The target was an RNA-binding protein from Bacteroidota, possibly a single domain of it.

Target sequence: MLPLLKQDVLKNSNEQTLKEAINELLKSYKLENGVNNSRLIKSWDDVTGDMISKHTEQIFIKKTTLYVKLDSPALKHELSFARSKLIKLLNKSVNRNIIEEIVFL

Starting nanobody, numbered sequentially along the chain: QVQLQESGGGLVQAGGSLRLTCALSERNLNGYVLGWFRQPPGKEREFVASLAWKTGRTHYTDSVKGRFTISRDNAENTLYLQMNSLKTEDTAVYYCAAFRSHLDVALGEALYWGQGTQVTVSS

Predicted starting complex, target first:
Amino acid sequence: MLPLLKQDVLKNSNEQTLKEAINELLKSYKLENGVNNSRLIKSWDDVTGDMISKHTEQIFIKKTTLYVKLDSPALKHELSFARSKLIKLLNKSVNRNIIEEIVFL
Amino acid sequence: QVQLQESGGGLVQAGGSLRLTCALSERNLNGYVLGWFRQPPGKEREFVASLAWKTGRTHYTDSVKGRFTISRDNAENTLYLQMNSLKTEDTAVYYCAAFRSHLDVALGEALYWGQGTQVTVSS
């Protein structure tokens, strides 16, 4: 009688604790990914400098691609030749390989 | 237009120290990344160190980490390179340069270059 009731209570408690731990881990992964994406987007200003970044109309990440809309066709052309260097510098700024490609809109 | 003038170069024995100075004519440097490059004899100019003026963030090439320190004096609009534990491989003409961005540093595409100062490290 007593061992069965205690095991049932312990089993429910362990299942609740495991669910809570899993939910906290998922929360942490979602928050960490959002923070890392935001850090990479903020590093765009640092990597390209104020003279270039002030021409950025839109910037966002989808999957592993950074999308950037610039209001200057000349800068768009210039930066397209530096795409691989940009990817390397942006990922290094957050110590993670977040993006694999850059698309200029 | 920014004018850059290097000084502090010279002849020094291996293991010694030198401090390079770069005087900058621009009053507001917050939009710039400043850098030191060097050109060893018979070789192409190579990156040494950089400093983002606004934030103070620094980067170094691997061969100088722990030996060289880039720094600035905001009040005097001056960039420094403290070079310790000098090696014969550090022999080069050292250039101060101003860049729009860290990207341009990585590409070696400065807006302005100094005239250079010779550093010779003897064995």

All structures and binding effects described here were computed, and none was measured.

## Trial 1: L103W

L103W, in the nanobody's CDR3, was predicted to weaken binding. In the starting design, which served as the first template, L103 lay against the target's V47, A82, L86 and L89, and its backbone hydrogen-bonded to that of V47. With tryptophan there, the nanobody could not be placed reliably on the target. Leucine suited this hydrophobic patch, and the larger, rigid indole may not have fitted it while leaving the two backbones close enough to pair.

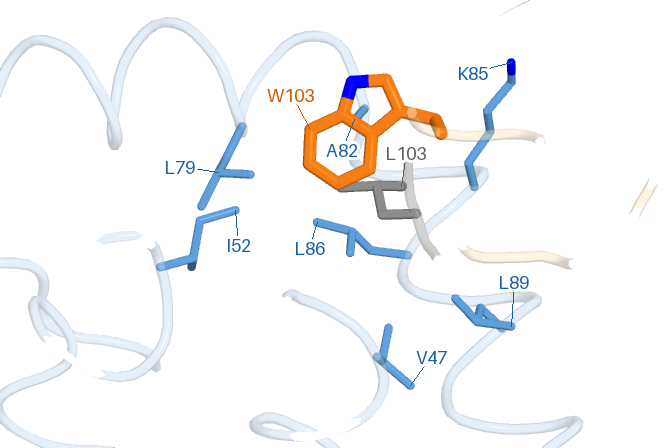
L103W beside target V47, A82, L86 and L89, with the old side chain in gray, the new one in orange and target residues in blue. Dashes in these pictures mark polar contacts in a single prediction; only those that persist from model to model count as bonds in the text.

## Trial 2: Y32M+L103V

Y32M+L103V came out behind the template in the prediction. Y32, in CDR1, had rested on the target's M51, while L103 occupied the hydrophobic patch, and the variant gave no dependable pose in which to follow either contact. Valine is shorter than leucine and branches closer to the backbone, so it may have underfilled the patch. Methionine, meanwhile, lacks the flat ring of tyrosine. Either change could have been responsible.

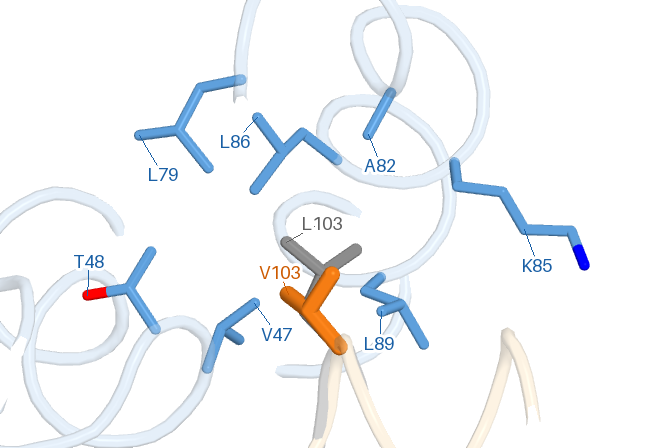
L103V, laid onto the template's pose, near target V47, A82, L86 and L89.

## Trial 3: H102F

Predicted binding was improved by H102F, which gave a new template. H102, in CDR3, had touched the target's D46 and V47 and made a backbone hydrogen bond with V47. Phenylalanine touched the same residues, but its backbone paired with D46, and the whole pose shifted.

In CDR2, A52 and T55 now reached target D46, with T55 hydrogen-bonding to it. In CDR3, R100 gave up its contact with target M51 and its salt bridge to E78, and L103 no longer packed against V47. A nonpolar ring probably suited the surface around V47 better than the polar imidazole, although the gain may have owed as much to the new seating of CDR2.

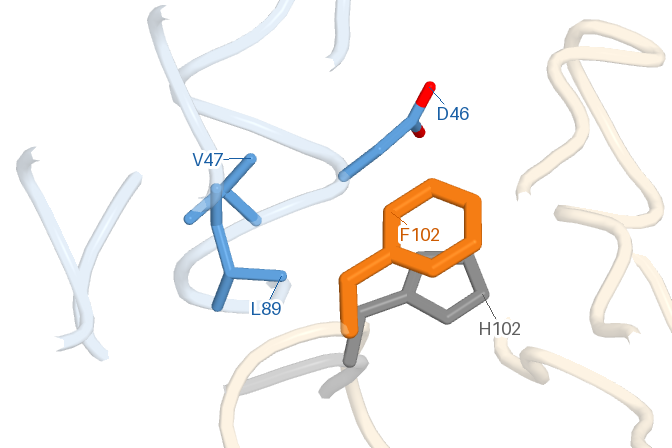
H102F with target D46, V47 and L89.

## Trial 4: T55S

T55S was predicted to strengthen binding and was carried forward. Threonine at this CDR2 position had both hydrogen-bonded to the target's D46 and packed against it. Serine kept the hydrogen bond without the packing. The hydroxyl therefore seemed to be the useful part, and removing the methyl group may have let it approach the carboxylate more comfortably. The contacts alone did not show why this was better.

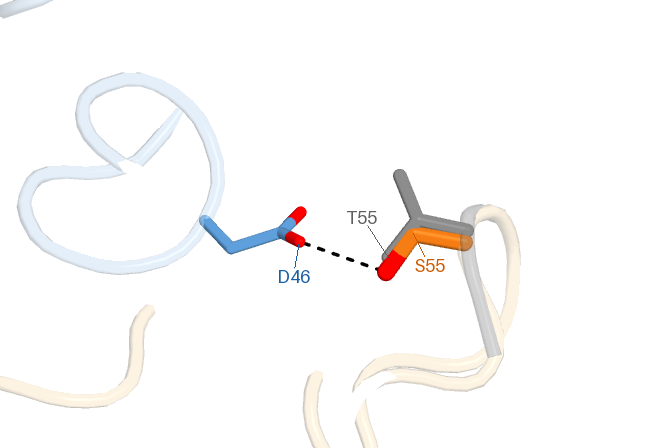
T55S next to target D46.

## Trial 5: S101F

S101F was predicted to be severely damaging. S101 sat against the target's T48, immediately before the CDR3 residues that paired with the target backbone. With phenylalanine in its place, no convincing complex emerged. Where two main chains run this close together there is often little room for a ring, so crowding was a plausible cause.

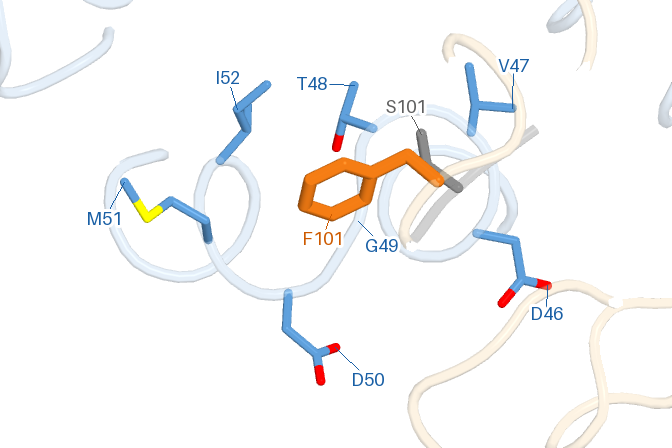
S101F, superimposed on the template's pose, beside the target stretch from D46 to I52.

## Trial 6: F102W

F102W was expected to hurt binding considerably. In the template, F102 by now touched the target's L89 as well as D46 and V47. Tryptophan preserved the backbone hydrogen bond to D46 and the packing on D46 and V47, but lost L89. The bigger ring thus covered less of the hydrophobic surface, perhaps because its shape forced a different orientation. Being aromatic was evidently not enough here.

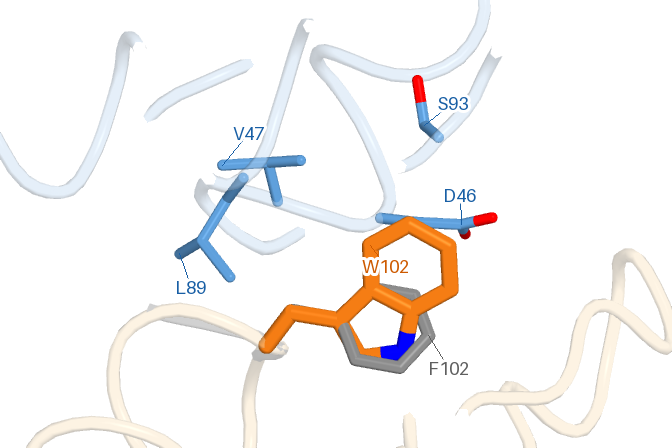
F102W among target D46, V47, L89 and S93.

## Trial 7: S101A

With S101A, predicted binding was sharply reduced. The substitution removed only the hydroxyl from the serine lying against target T48, yet the pose became uncertain. Crowding could not explain this, since alanine is the smaller residue. Together with S101F, it suggested a need for serine itself, whose hydroxyl might help shape CDR3. No hydrogen bond from S101 to the target had appeared, so the contacts left the reason open.

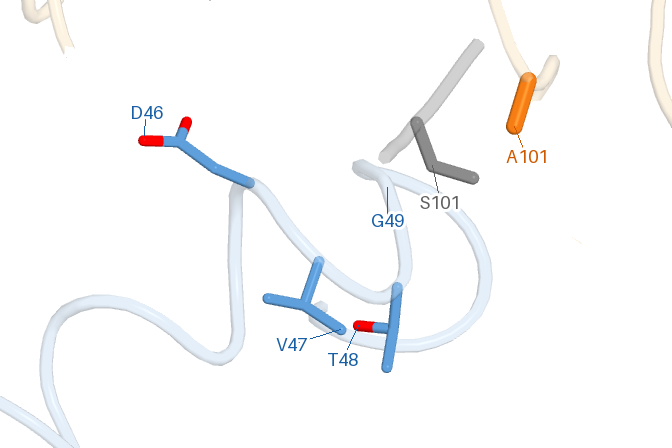
S101A, laid onto the template's pose, near target D46, V47, T48 and G49.

## Trial 8: R57E

R57E fell far behind in the prediction. R57, in CDR2, had leaned on the target's S43 and formed a salt bridge with D46, and the glutamate variant had no trustworthy placement. The substitution both removed that bridge and brought a negative charge close to the aspartate on which CDR2 and CDR3 converged. Repulsion was a reasonable explanation, and a charge reversal could not show whether the bridge itself was needed.

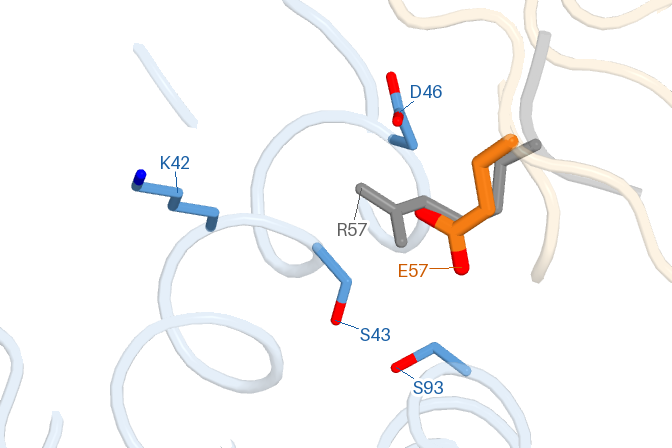
R57E with target K42, S43, D46 and S93.

## Trial 9: A52M+L107I

A52M+L107I was predicted to weaken binding greatly. A52 in CDR2 had fitted against the target's D46, and L107 in CDR3 had lain along K85. The variant's pose was too uncertain to assign new contacts. Methionine may have been too long for the space beside D46, or isoleucine's branching near the backbone may have disturbed CDR3. The two effects could not be separated.

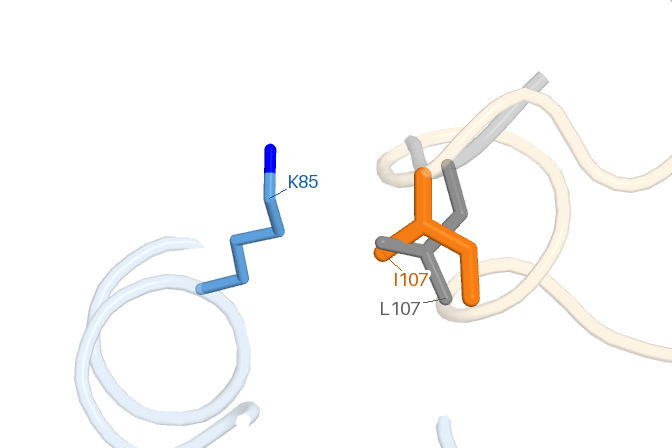
L107I beside target K85.

## Trial 10: S55A

S55A was expected to hurt binding badly. It removed the hydroxyl through which S55 hydrogen-bonded to the target's D46, and the nanobody no longer had a well-defined position. Threonine and serine had both supplied that bond, whereas alanine could not. This supported the idea that position 55 needed a hydrogen-bond donor for the carboxylate, and that small size alone was insufficient.

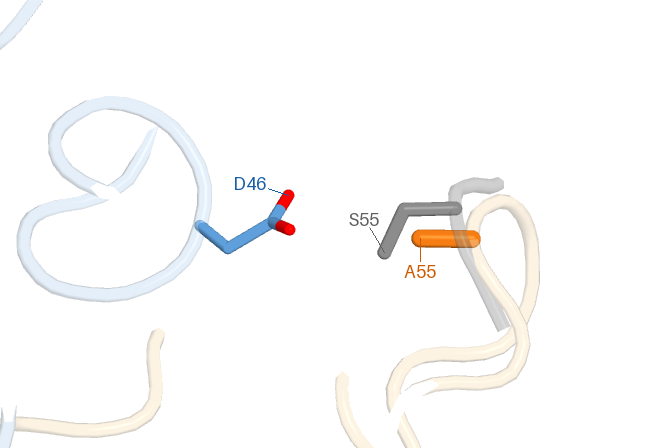
S55A next to target D46.

## Trial 11: K54R+L107Y

K54R+L107Y came out ahead in the prediction, and both substitutions entered the template. K54, in CDR2, had made no consistent contact with the target, whereas arginine formed a salt bridge with its D50. Arginine reaches slightly farther than lysine, and its guanidinium group pairs well with a carboxylate.

In CDR3, Y107 lay against target K85 as leucine had, an arrangement that suits a flat ring and the aliphatic part of a lysine. Elsewhere, the nanobody's H59 lost touch with target S93. The salt bridge was the most visible gain, but neither substitution was tried alone, so the credit belonged to the pair.

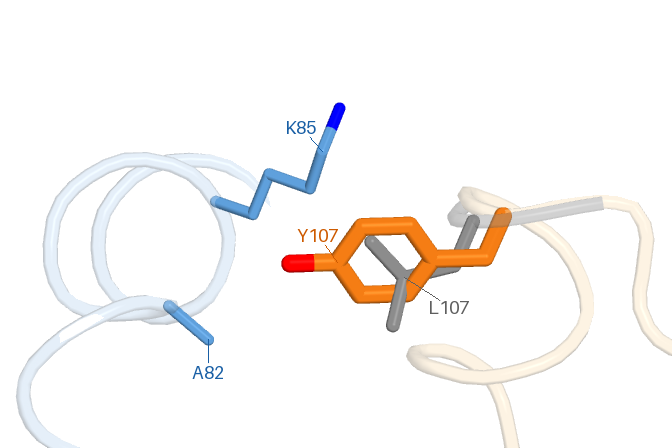
L107Y with target A82 and K85.

## Trial 12: R57K+S101D

Predicted binding was greatly reduced by R57K+S101D. R57 had contacted the target's S43 and D46, and S101 its T48, but the variant could not be positioned with any certainty. Lysine retained the positive charge, though with a different geometry. Aspartate put a negative charge near a target segment already carrying D46 and D50. Since both earlier replacements of S101 had been damaging, S101D was the likelier cause, but lysine's own effect remained unknown.

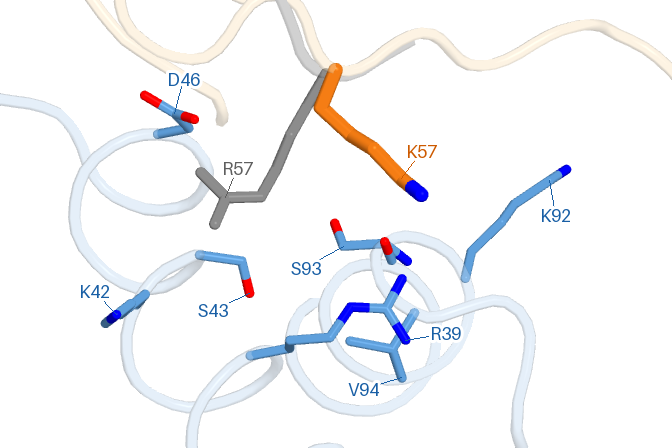
R57K, superimposed on the template's pose, with nearby target residues including S43, D46 and S93.

## Trial 13: R100E

R100E was predicted to be highly damaging. In this template, R100 of CDR3 only grazed the target's G49, having lost its salt bridge to E78 when the pose shifted in trial 3. Even so, glutamate left no reliable pose. So slight a contact did not explain the result. The arginine may have supported the loop's conformation, or its charge may have favored approach to the acidic residues nearby on the target.

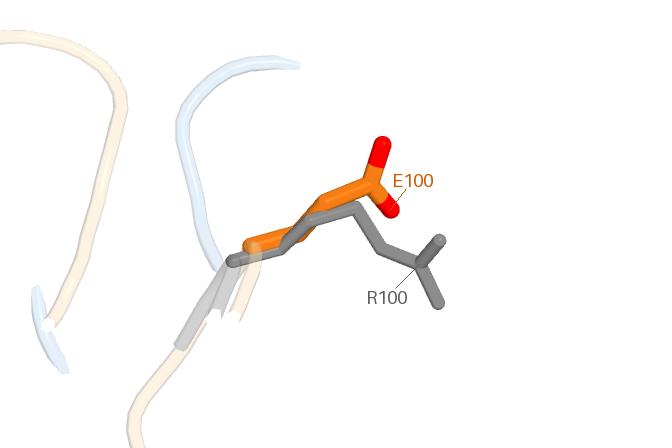
R100E, with no target residue close enough to be drawn.

## Trial 14: G31S

G31S left predicted binding essentially unchanged, and the template kept its glycine. This CDR1 position made only glancing contact with the target's D50, both before and after the substitution. It appeared to lie at the rim of the interface, where a small side chain could be accommodated without adding anything useful.

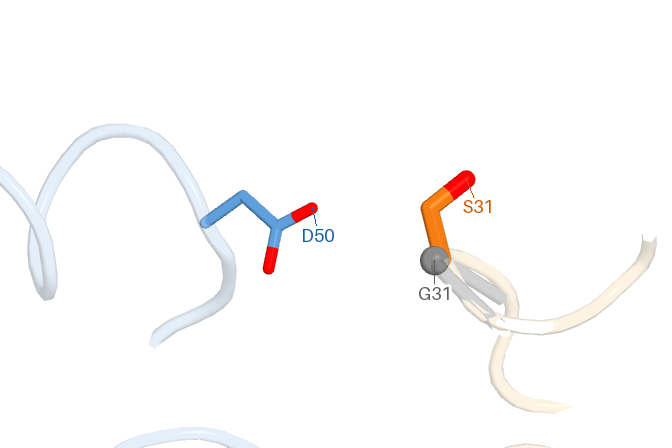
G31S near target D50.

## Trial 15: R57I

R57I was predicted to be advantageous and was adopted into the template. Isoleucine gave up arginine's salt bridge with the target's D46, but kept the contact with S43 and added one with S93. The neighboring H59 of the nanobody also came to rest on target L89.

The salt bridge was therefore dispensable in this template, where S55 already hydrogen-bonded to D46 and R54 supplied a positive charge nearby. A compact, branched side chain may simply have fitted better between the two target serines. This also made repulsion a better reading of R57E than loss of the bridge.

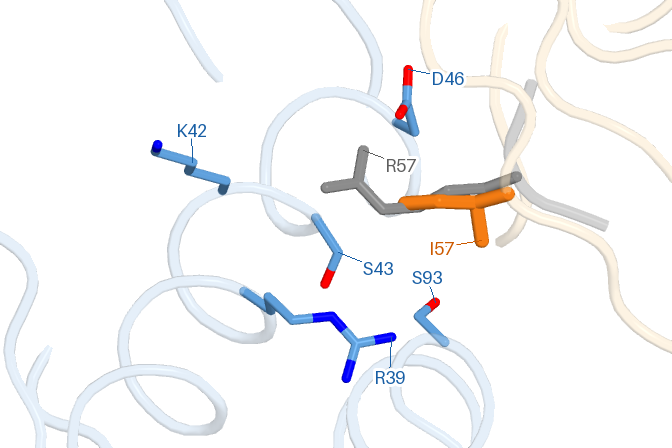
R57I with surrounding target residues, including S43, D46 and S93.

## Trial 16: F102L

F102L came out far behind the template in the prediction. Leucine kept the backbone hydrogen bond to the target's D46, added one to V47 and still touched V47 and L89, but it no longer packed against D46. In CDR2, I57 lost target S43, and H59 moved from target L89 to S93.

The additional hydrogen bond evidently did not compensate. Of the residues tried at position 102, only phenylalanine had spanned D46, V47 and L89 together, and its ring may also have helped hold CDR2 in place on the target.

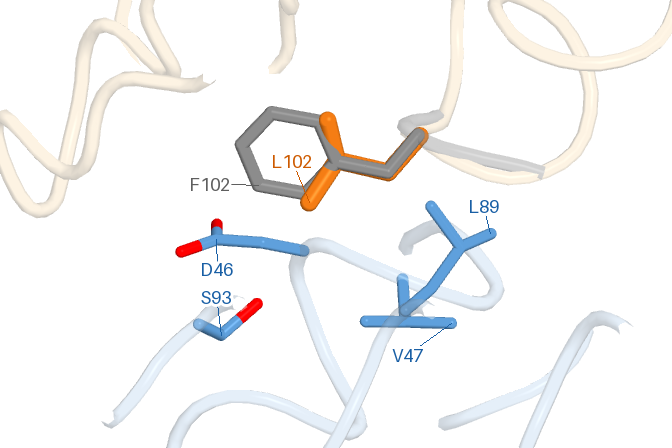
F102L among target D46, V47, L89 and S93.

## The resulting design

The best design was the template from trial 15, carrying K54R+T55S+R57I+H102F+L107Y. It was predicted to bind far more strongly than the starting nanobody, and its interface was modelled with confidence.

Final sequence: QVQLQESGGGLVQAGGSLRLTCALSERNLNGYVLGWFRQPPGKEREFVASLAWRSGITHYTDSVKGRFTISRDNAENTLYLQMNSLKTEDTAVYYCAAFRSFLDVAYGEALYWGQGTQVTVSS

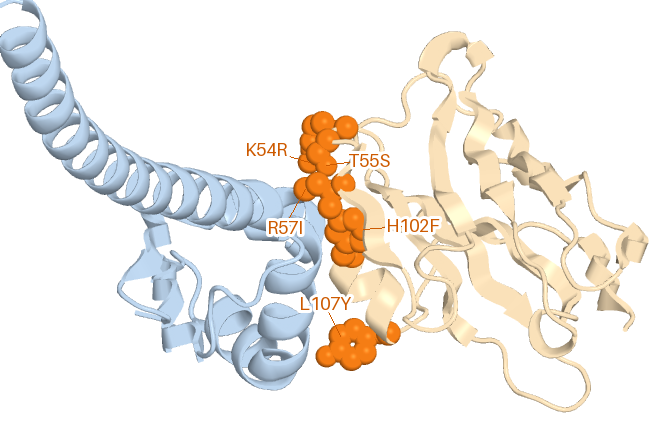
The final complex, with the target in pale blue, the nanobody in pale orange and the side chains that differ from the start as orange spheres.

## What this target wants from a binder

The predictions favored a binder that engaged two adjoining features of the target. One was the hydrophobic surface of V47, A82, L86 and L89, together with the accessible backbone at D46 and V47. CDR3 served it best with phenylalanine at 102 and leucine at 103, each combining a backbone hydrogen bond with closely matched packing. These were flanked by serine at 101, against target T48, and tyrosine at 107, along target K85.

The other was the acidic pair D46 and D50, addressed by CDR2. Here the predictions favored a small hydroxyl at 55 and retained the alanine at 52, both against D46. Arginine at 54 bridged to both aspartates in the final model, although its benefit was seen only together with Y107. Isoleucine at 57 fitted against target S43 and S93, while H59 touched L89 and K92 and hydrogen-bonded to S93.

The predictions argued against glutamate at binder positions 57 and 100, removing the hydroxyl at 55, replacing S101, tryptophan at 102 or 103, and leucine at 102. Throughout, they favored side chains that matched the local shape, and neither extra bulk nor an extra polar bond guaranteed a gain.